# Changes to a nanobody against a bacterial GIY-YIG domain-containing protein

Target sequence: MSDWYLYLIRTAQGQLYTGISTDPVRRLRQHRGELAGGAKSLRGKGPLTLVYQQPYPCRASASKAEYQVKQLSKAAKEQLISRSAPLTNSE

Starting nanobody, numbered sequentially along the chain: QLQLQESGPGLVKPSETLSLTCTVSGGSISNELYYWGWIRQPPGKGLEWIGHIQVKGYAHYNPSLENRVTISVDTSKNQFSLKLSSVTAADTAVYYCARGWLLSRYPDHRGQGTLVTVSS

Co-folded model of the target and the binder:
Amino acid sequence: MSDWYLYLIRTAQGQLYTGISTDPVRRLRQHRGELAGGAKSLRGKGPLTLVYQQPYPCRASASKAEYQVKQLSKAAKEQLISRSAPLTNSE
Amino acid sequence: QLQLQESGPGLVKPSETLSLTCTVSGGSISNELYYWGWIRQPPGKGLEWIGHIQVKGYAHYNPSLENRVTISVDTSKNQFSLKLSSVTAADTAVYYCARGWLLSRYPDHRGQGTLVTVSS
């Protein structure tokens, strides 16, 4: 079974978008308009960069994490990104 | 060098309220990326999560205790507290305050603990 990921995407203007997916790389392609199904709020906001991802064993745990991250200020989301240097899956 | 220090009475009478304070130094309790909580270990038993609180006063409690427990924050003193009402001998334990990373299931810092005995 595939992991669920919490992810953050940064827009060209520095805005942060929080989501969950089993495949954040493919989800980014959707948000970029390379595939159907991207979020309306990200239209025209490219280039888009995947700046954070964290695996979770199930959708429920990823969703709980998504809710917590969405409540953070932008400054706190930036701190979250900075703290999560490339080897974050060993938490 | 984050430090957590428990304080409060070591002896509480049955039916009264157990009240403890955790003083935080070397870090800010207002940091959104952390939760601040309490765990306890009754004599001869394992650790039991009591609850924790997040930025802006969102508290989460162990369902077995939620009717009797309140965790609160005093940002001006950089402290958080535990109140456990209607105590019995079963609430005798070593109580620890703790900090955890928002997206982790486990605390990353813990105080040294304080024994609270419930006895007449």
């Amino acid at each position: 079974m595939s992991d669920w990921y919490l992810y953050l995407i940064r827009t060209a203007q520095g805005q942060l978008y929080t989501g969950i997916s089993t495949d954040p790389v493919r989800r980014l392609r959707q948000h970029r308009g390379e595939l159907a199904g991207g979020a309306k709020s990200l239209r025209g906001k490219g280039p888009l960069t995947l700046v954070y991802q964290q695996p979770y064993p199930c959708r429920a745990s990823a969703s709980k994490a998504e809710y917590q991250v969405k409540q953070l200020s932008k400054a706190a989301k930036e701190q979250l990104i900075s703290r999560s240097a490339p080897l974050t899956n060993s938490e | 060098q984050l430090q957590l220090q428990e304080s409060g009475p070591g002896l509480v009478k049955p039916s009264e309220t157990l009240s403890l304070t955790c003083t935080v130094s070397g870090g800010s309790i207002s940091n959104e990326l952390y939760y601040w909580g309490w765990i306890r270990q009754p004599p001869g038993k394992g650790l039991e999560w009591i609850g924790h609180i997040q930025v802006k006063g969102y508290a989460h409690y162990n369902p077995s205790l939620e009717n009797r427990v309140t965790i609160s924050v005093d940002t001006s003193k950089n402290q958080f507290s535990l109140k456990l009402s209607s105590v019995t001998a079963a609430d005798t334990a070593v109580y620890y305050c703790a900090r955890g990373w928002l997206l982790s299931r486990y605390p990353d810092h813990r105080g040294q603990g304080t024994l609270v005995t419930v006895s007449s």

Every structure and every effect on binding described here is computed rather than measured.

## Candidate 1: L33K/W101Q

Binder L33 in CDR1 rests against target L72, A76, Q79 and L80, and W101 in CDR3 against target L80 and R83. The variant is predicted to bind far less tightly than the starting design, which stays. No reliable pose emerges, perhaps because two polar replacements suit this largely nonpolar helical surface poorly.

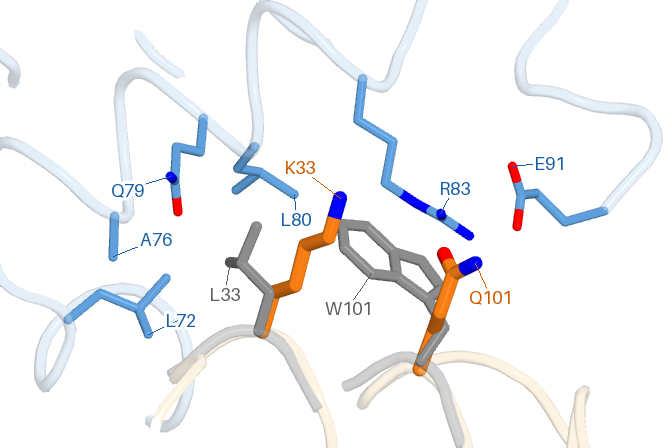
L33K/W101Q overlaid on the earlier pose near target L72, L80 and R83, with old side chains gray, new ones orange and target residues blue. Each close-up shows one of several predicted models, with close polar atoms joined by dashes; the text follows the consensus of the predictions, so the two can differ.

## Candidate 2: Q54F/W101L

Binder Q54 in CDR2 grazes target Q68, while W101 covers target L80 and R83. Versus the best design so far, this variant is predicted to be much the weaker binder. Its placement is uncertain. Leucine may not replace tryptophan's broad ring, although Q54F could also contribute.

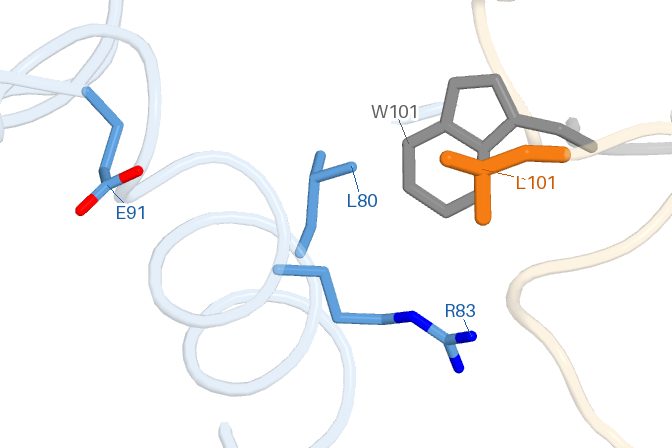
W101L beside target L80 and R83.

## Candidate 3: N31R/L33H

In CDR1, binder N31 brushes target Q79, and L33 contacts target L72, A76, Q79 and L80. Predicted binding strength shrinks sharply. There is no dependable pose to inspect, but histidine may fit poorly, or arginine may be repelled by nearby positive charges.

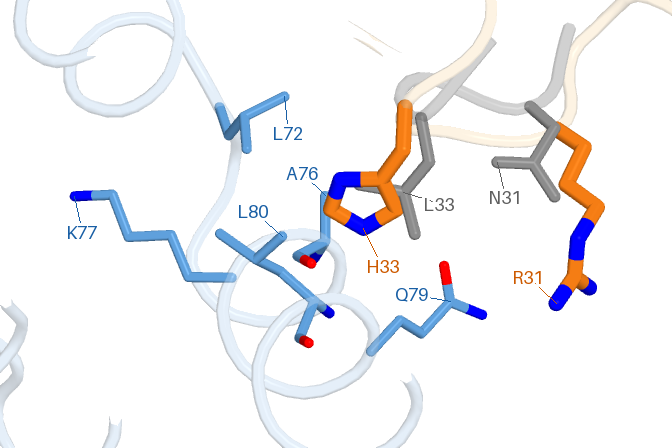
N31R/L33H overlaid on the earlier pose near target A76, K77 and Q79.

## Candidate 4: L33I/L103R

Binder L33 meets the target patch around A76, and L103 in CDR3 nestles against target A65, V69 and L80. Computed binding is far lower, so the starting design stands. New contacts cannot be assigned. Burying a charge among nonpolar side chains is a plausible cause, though L103R is not isolated.

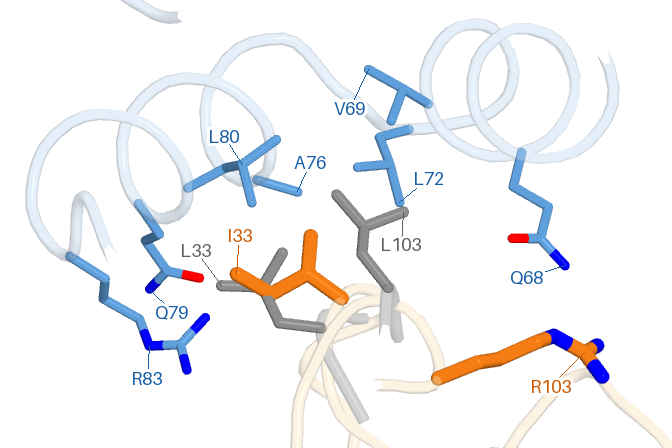
L33I/L103R among target V69, L72, A76 and L80.

## Candidate 5: L33N/H60D/Y106E

Binder L33 touches target L72, A76, Q79 and L80, while H60 in CDR2 and Y106 in CDR3 have no lasting contacts. Predicted recognition of the target improves over the best design so far, and all three changes carry forward.

Binder N33 stays against target A76 and hydrogen-bonds to its backbone, D60 forms a salt bridge with target K64, and E106 finds no steady partner. Elsewhere, binder K56 gains a hydrogen bond to the backbone of target Q71, Y58 meets target Y67, and W101 reaches target Q79. Binder Y34 loses its hydrogen bond to target R83, and L102 loses contact with target Q68. The new polar pairings plausibly outweigh these losses, but no single change can take the credit.

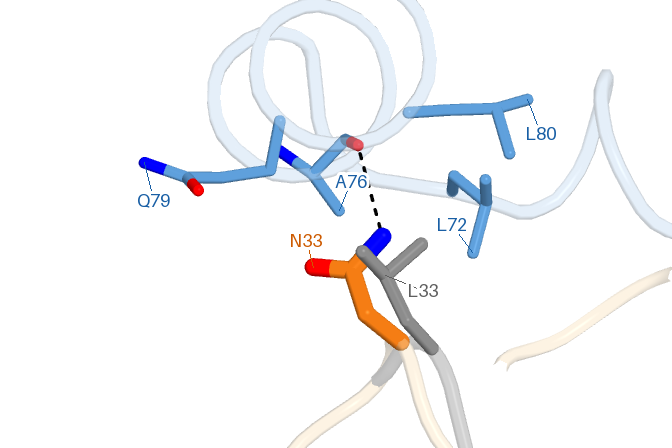
L33N beside target L72, A76, Q79 and L80.

## Candidate 6: E32D/W101L/D108E

Binder E32 in CDR1 hydrogen-bonds to the backbone and side chain of target S73 and touches target A76. Binder W101 covers target Q79, L80 and R83, the last also grazed by CDR3's D108. This variant is expected to bind far less tightly than candidate 5. It has no trustworthy pose. Aspartate may fall short of the serine, and leucine offers less surface than tryptophan.

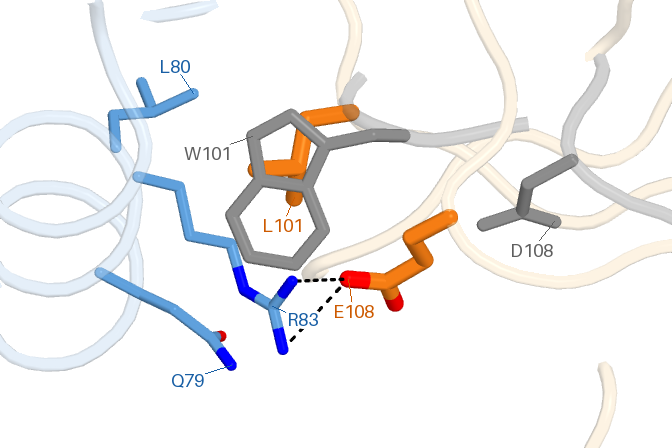
W101L/D108E near target Q79, L80 and R83.

## Candidate 7: E32K/Y34H

Binder E32 holds target S73, while Y34, also in CDR1, now only skims target R83. Versus the best design so far, the variant is modelled as a much weaker binder. Its contacts are unresolved. Lysine cannot accept hydrogen bonds as glutamate does, which may explain part of the loss.

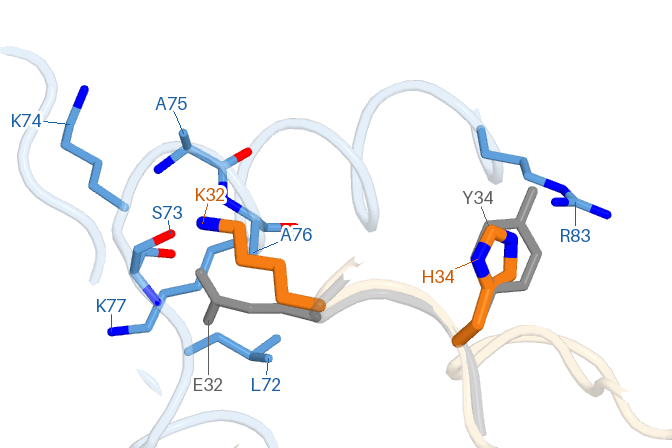
E32K/Y34H overlaid on the earlier pose near target S73, A76 and R83.

## Candidate 8: Y58T/D108V

Binder Y58 in CDR2 lies against target Y67 and Q68, and D108 just reaches target R83. Expected binding strength falls steeply. No convincing pose results. Threonine may be too small to replace the ring, and valine removes a negative charge near the arginine.

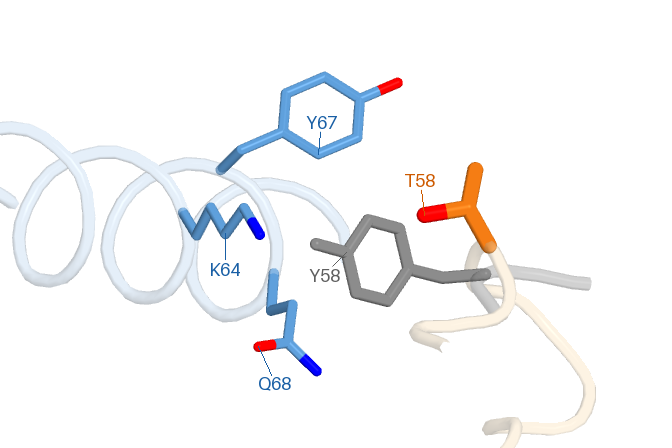
Y58T overlaid on the earlier pose beside target K64, Y67 and Q68.

## Candidate 9: Q54F/G100Y/W101L

Binder Q54 brushes target L72, G100 in CDR3 has no regular partner, and W101 spans target Q79, L80 and R83. Modelled binding is much lower, with no settled arrangement. Q54F/W101L recurs from candidate 2, suggesting a shared cause, and replacing glycine may also strain the loop.

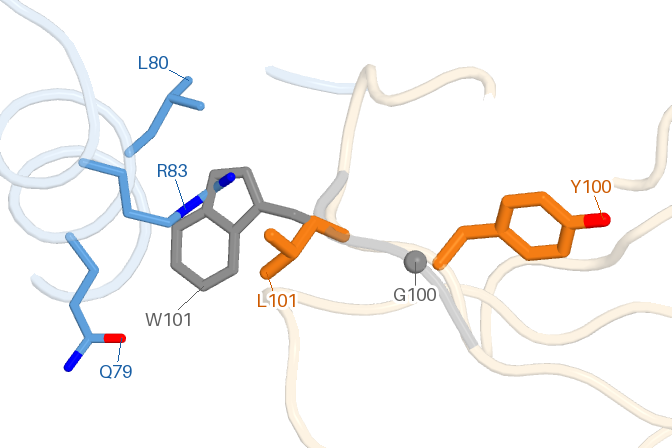
G100Y/W101L near target Q79, L80 and R83.

## Candidate 10: N33P/Y58L/D60L

Binder N33 bonds to the backbone of target A76, Y58 contacts target Y67 and Q68, and D60 pairs with target K64. Predicted recognition is far poorer than in the best design so far. The pose is unreliable, but proline cannot donate that hydrogen bond and leucine cannot form a salt bridge, so both losses may matter.

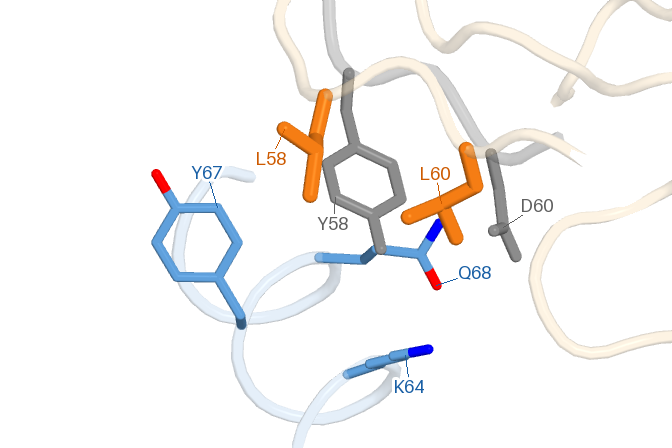
Y58L/D60L beside target K64, Y67 and Q68.

## Candidate 11: N31D/R105P

Neither binder N31 in CDR1 nor R105 in CDR3 touches the target consistently. The variant is predicted to bind more tightly than candidate 5, and both changes are kept. The new residues also lack steady partners, so contacts do not explain the gain. Proline might stiffen CDR3, or a lower net charge might suit the target's lysines and arginines.

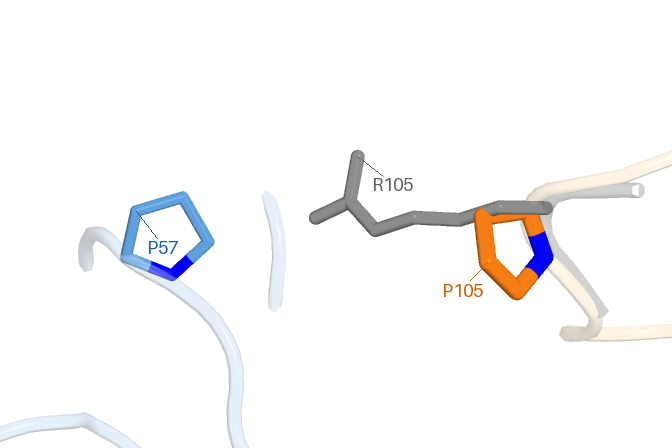
R105P with target P57.

## Candidate 12: Y58N/L103I

Binder Y58 now leans on target K64 and Y67. Binder L103 contacts target Y52, A65, V69 and L80, and its backbone hydrogen-bonds to target Q54. Versus candidate 11, this is predicted to be a far weaker binder. It cannot be placed with confidence. Either the missing aromatic ring or isoleucine's branch near the backbone could spoil the fit.

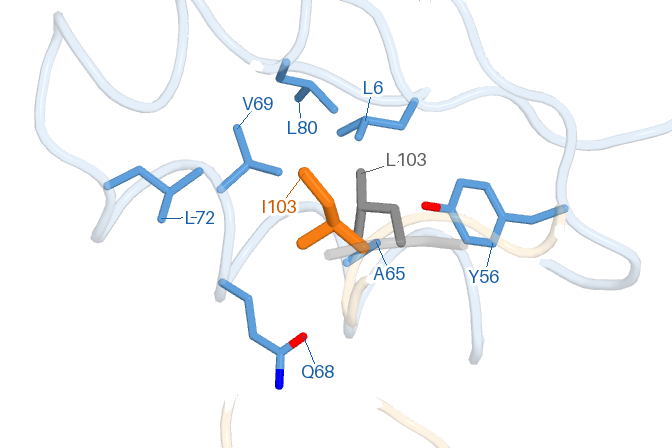
L103I among target A65, V69, L72 and L80.

## Candidate 13: N33W/D60E/L103F

Binder N33 bonds to target A76, D60 pairs with target K64, and L103 occupies the patch around target A65. Computed binding strength shrinks greatly, and no clear pose remains. All three side chains grow, so crowding is plausible even though glutamate keeps the charge.

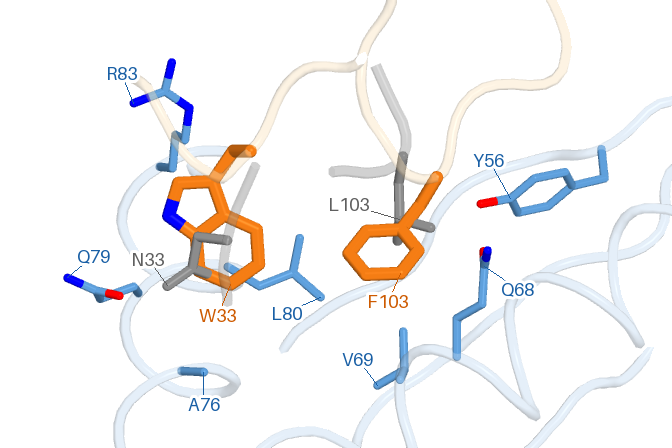
N33W/L103F near target V69, A76 and L80.

## Candidate 14: N33K/L103N

Binder N33 engages the backbone of target A76, and L103 sits against target Y52, A65, V69 and L80. Predicted binding is far lower. The new contacts are uncertain. Lysine may be too long for the backbone bond, and asparagine too polar for leucine's site.

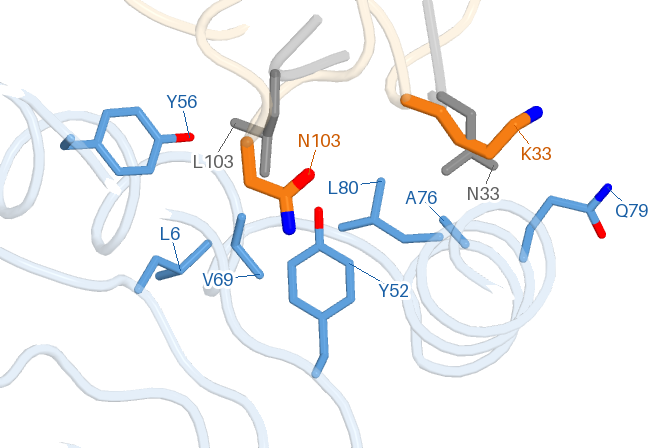
N33K/L103N near target Y52, V69, A76 and L80.

## Candidate 15: E32T/N33D/L103N

Binder E32 and N33 hydrogen-bond to target S73 and A76 respectively, while L103 covers the patch around target A65. Modelled recognition is much poorer than in the best design so far, without a credible pose. L103N may again contribute, but threonine also shortens the reach of position 32, and aspartate lacks asparagine's hydrogen-bond donor.

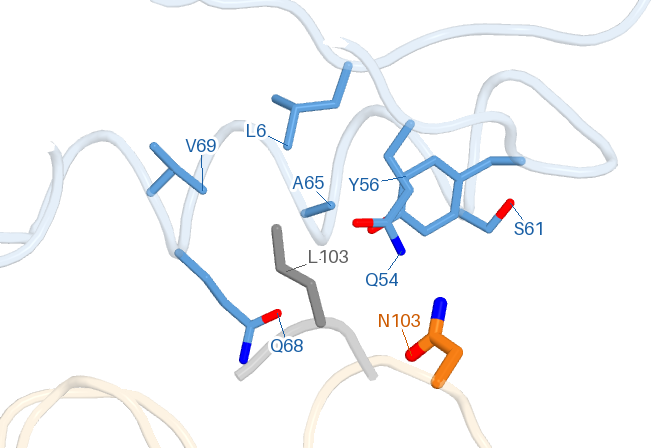
L103N overlaid on the earlier pose near target Q54, A65 and V69.

## Candidate 16: Q54L/A59T

In CDR2, binder Q54 lightly touches target L72, and A59 has no stable contact. The variant is predicted to bind more tightly than candidate 11, and both changes carry forward. Binder L54 settles against target Q68, T59 finds no lasting partner, and Y34 regains its hydrogen bond to target R83. Leucine's added packing may help, though its effect is not separated from A59T.

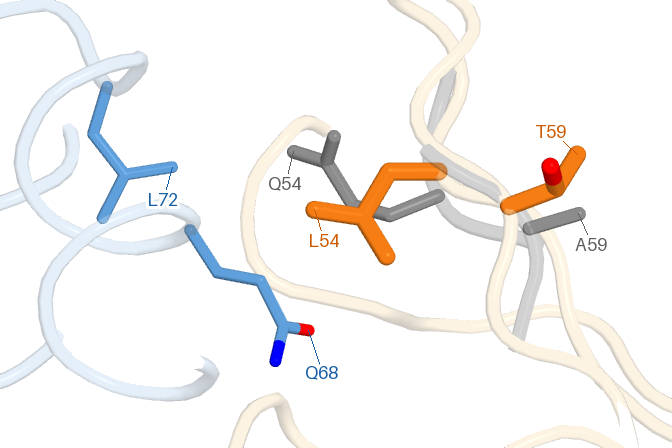
Q54L/A59T near target Q68 and L72.

## What the predictions favor

The overall best is candidate 16, carrying N31D/L33N/Q54L/A59T/H60D/R105P/Y106E. It is predicted to bind far better than the start, with moderate confidence in its modelled interface.

Final sequence: QLQLQESGPGLVKPSETLSLTCTVSGGSISDENYYWGWIRQPPGKGLEWIGHILVKGYTDYNPSLENRVTISVDTSKNQFSLKLSSVTAADTAVYYCARGWLLSPEPDHRGQGTLVTVSS

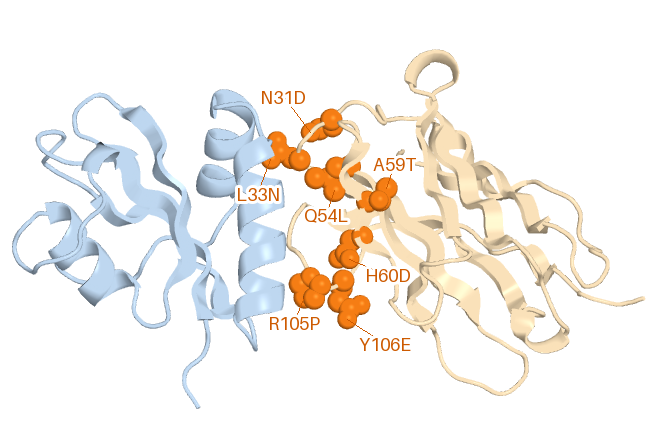
The final complex, with the target pale blue, the binder pale orange and side chains that differ from the start as orange spheres.

Because every candidate combines changes, preferences at single positions are inferences. The predictions favor a nonpolar CDR3 core: binder W101 across target Q79, L80 and R83, L102 against target L72, and L103 against target Y52 and A65, with its backbone bonded to target Q54. In CDR2, they favor leucine at 54 against target Q68 and an aromatic ring at 58 against target Y67 and Q68.

Around this packing they favor matched polar groups: binder E32 for target S73, N33 for the backbone of target A76, Y34 for target R83, K56 for the backbone of target Q71, and D60 for target K64. Positions without steady contacts, such as binder 31 and 105, are also worth varying.

The predictions disfavor combinations that shrink binder W101 or Y58, replace E32 or D60, swap N33 for a bulky, charged or proline residue, or exchange L103, even for another nonpolar side chain.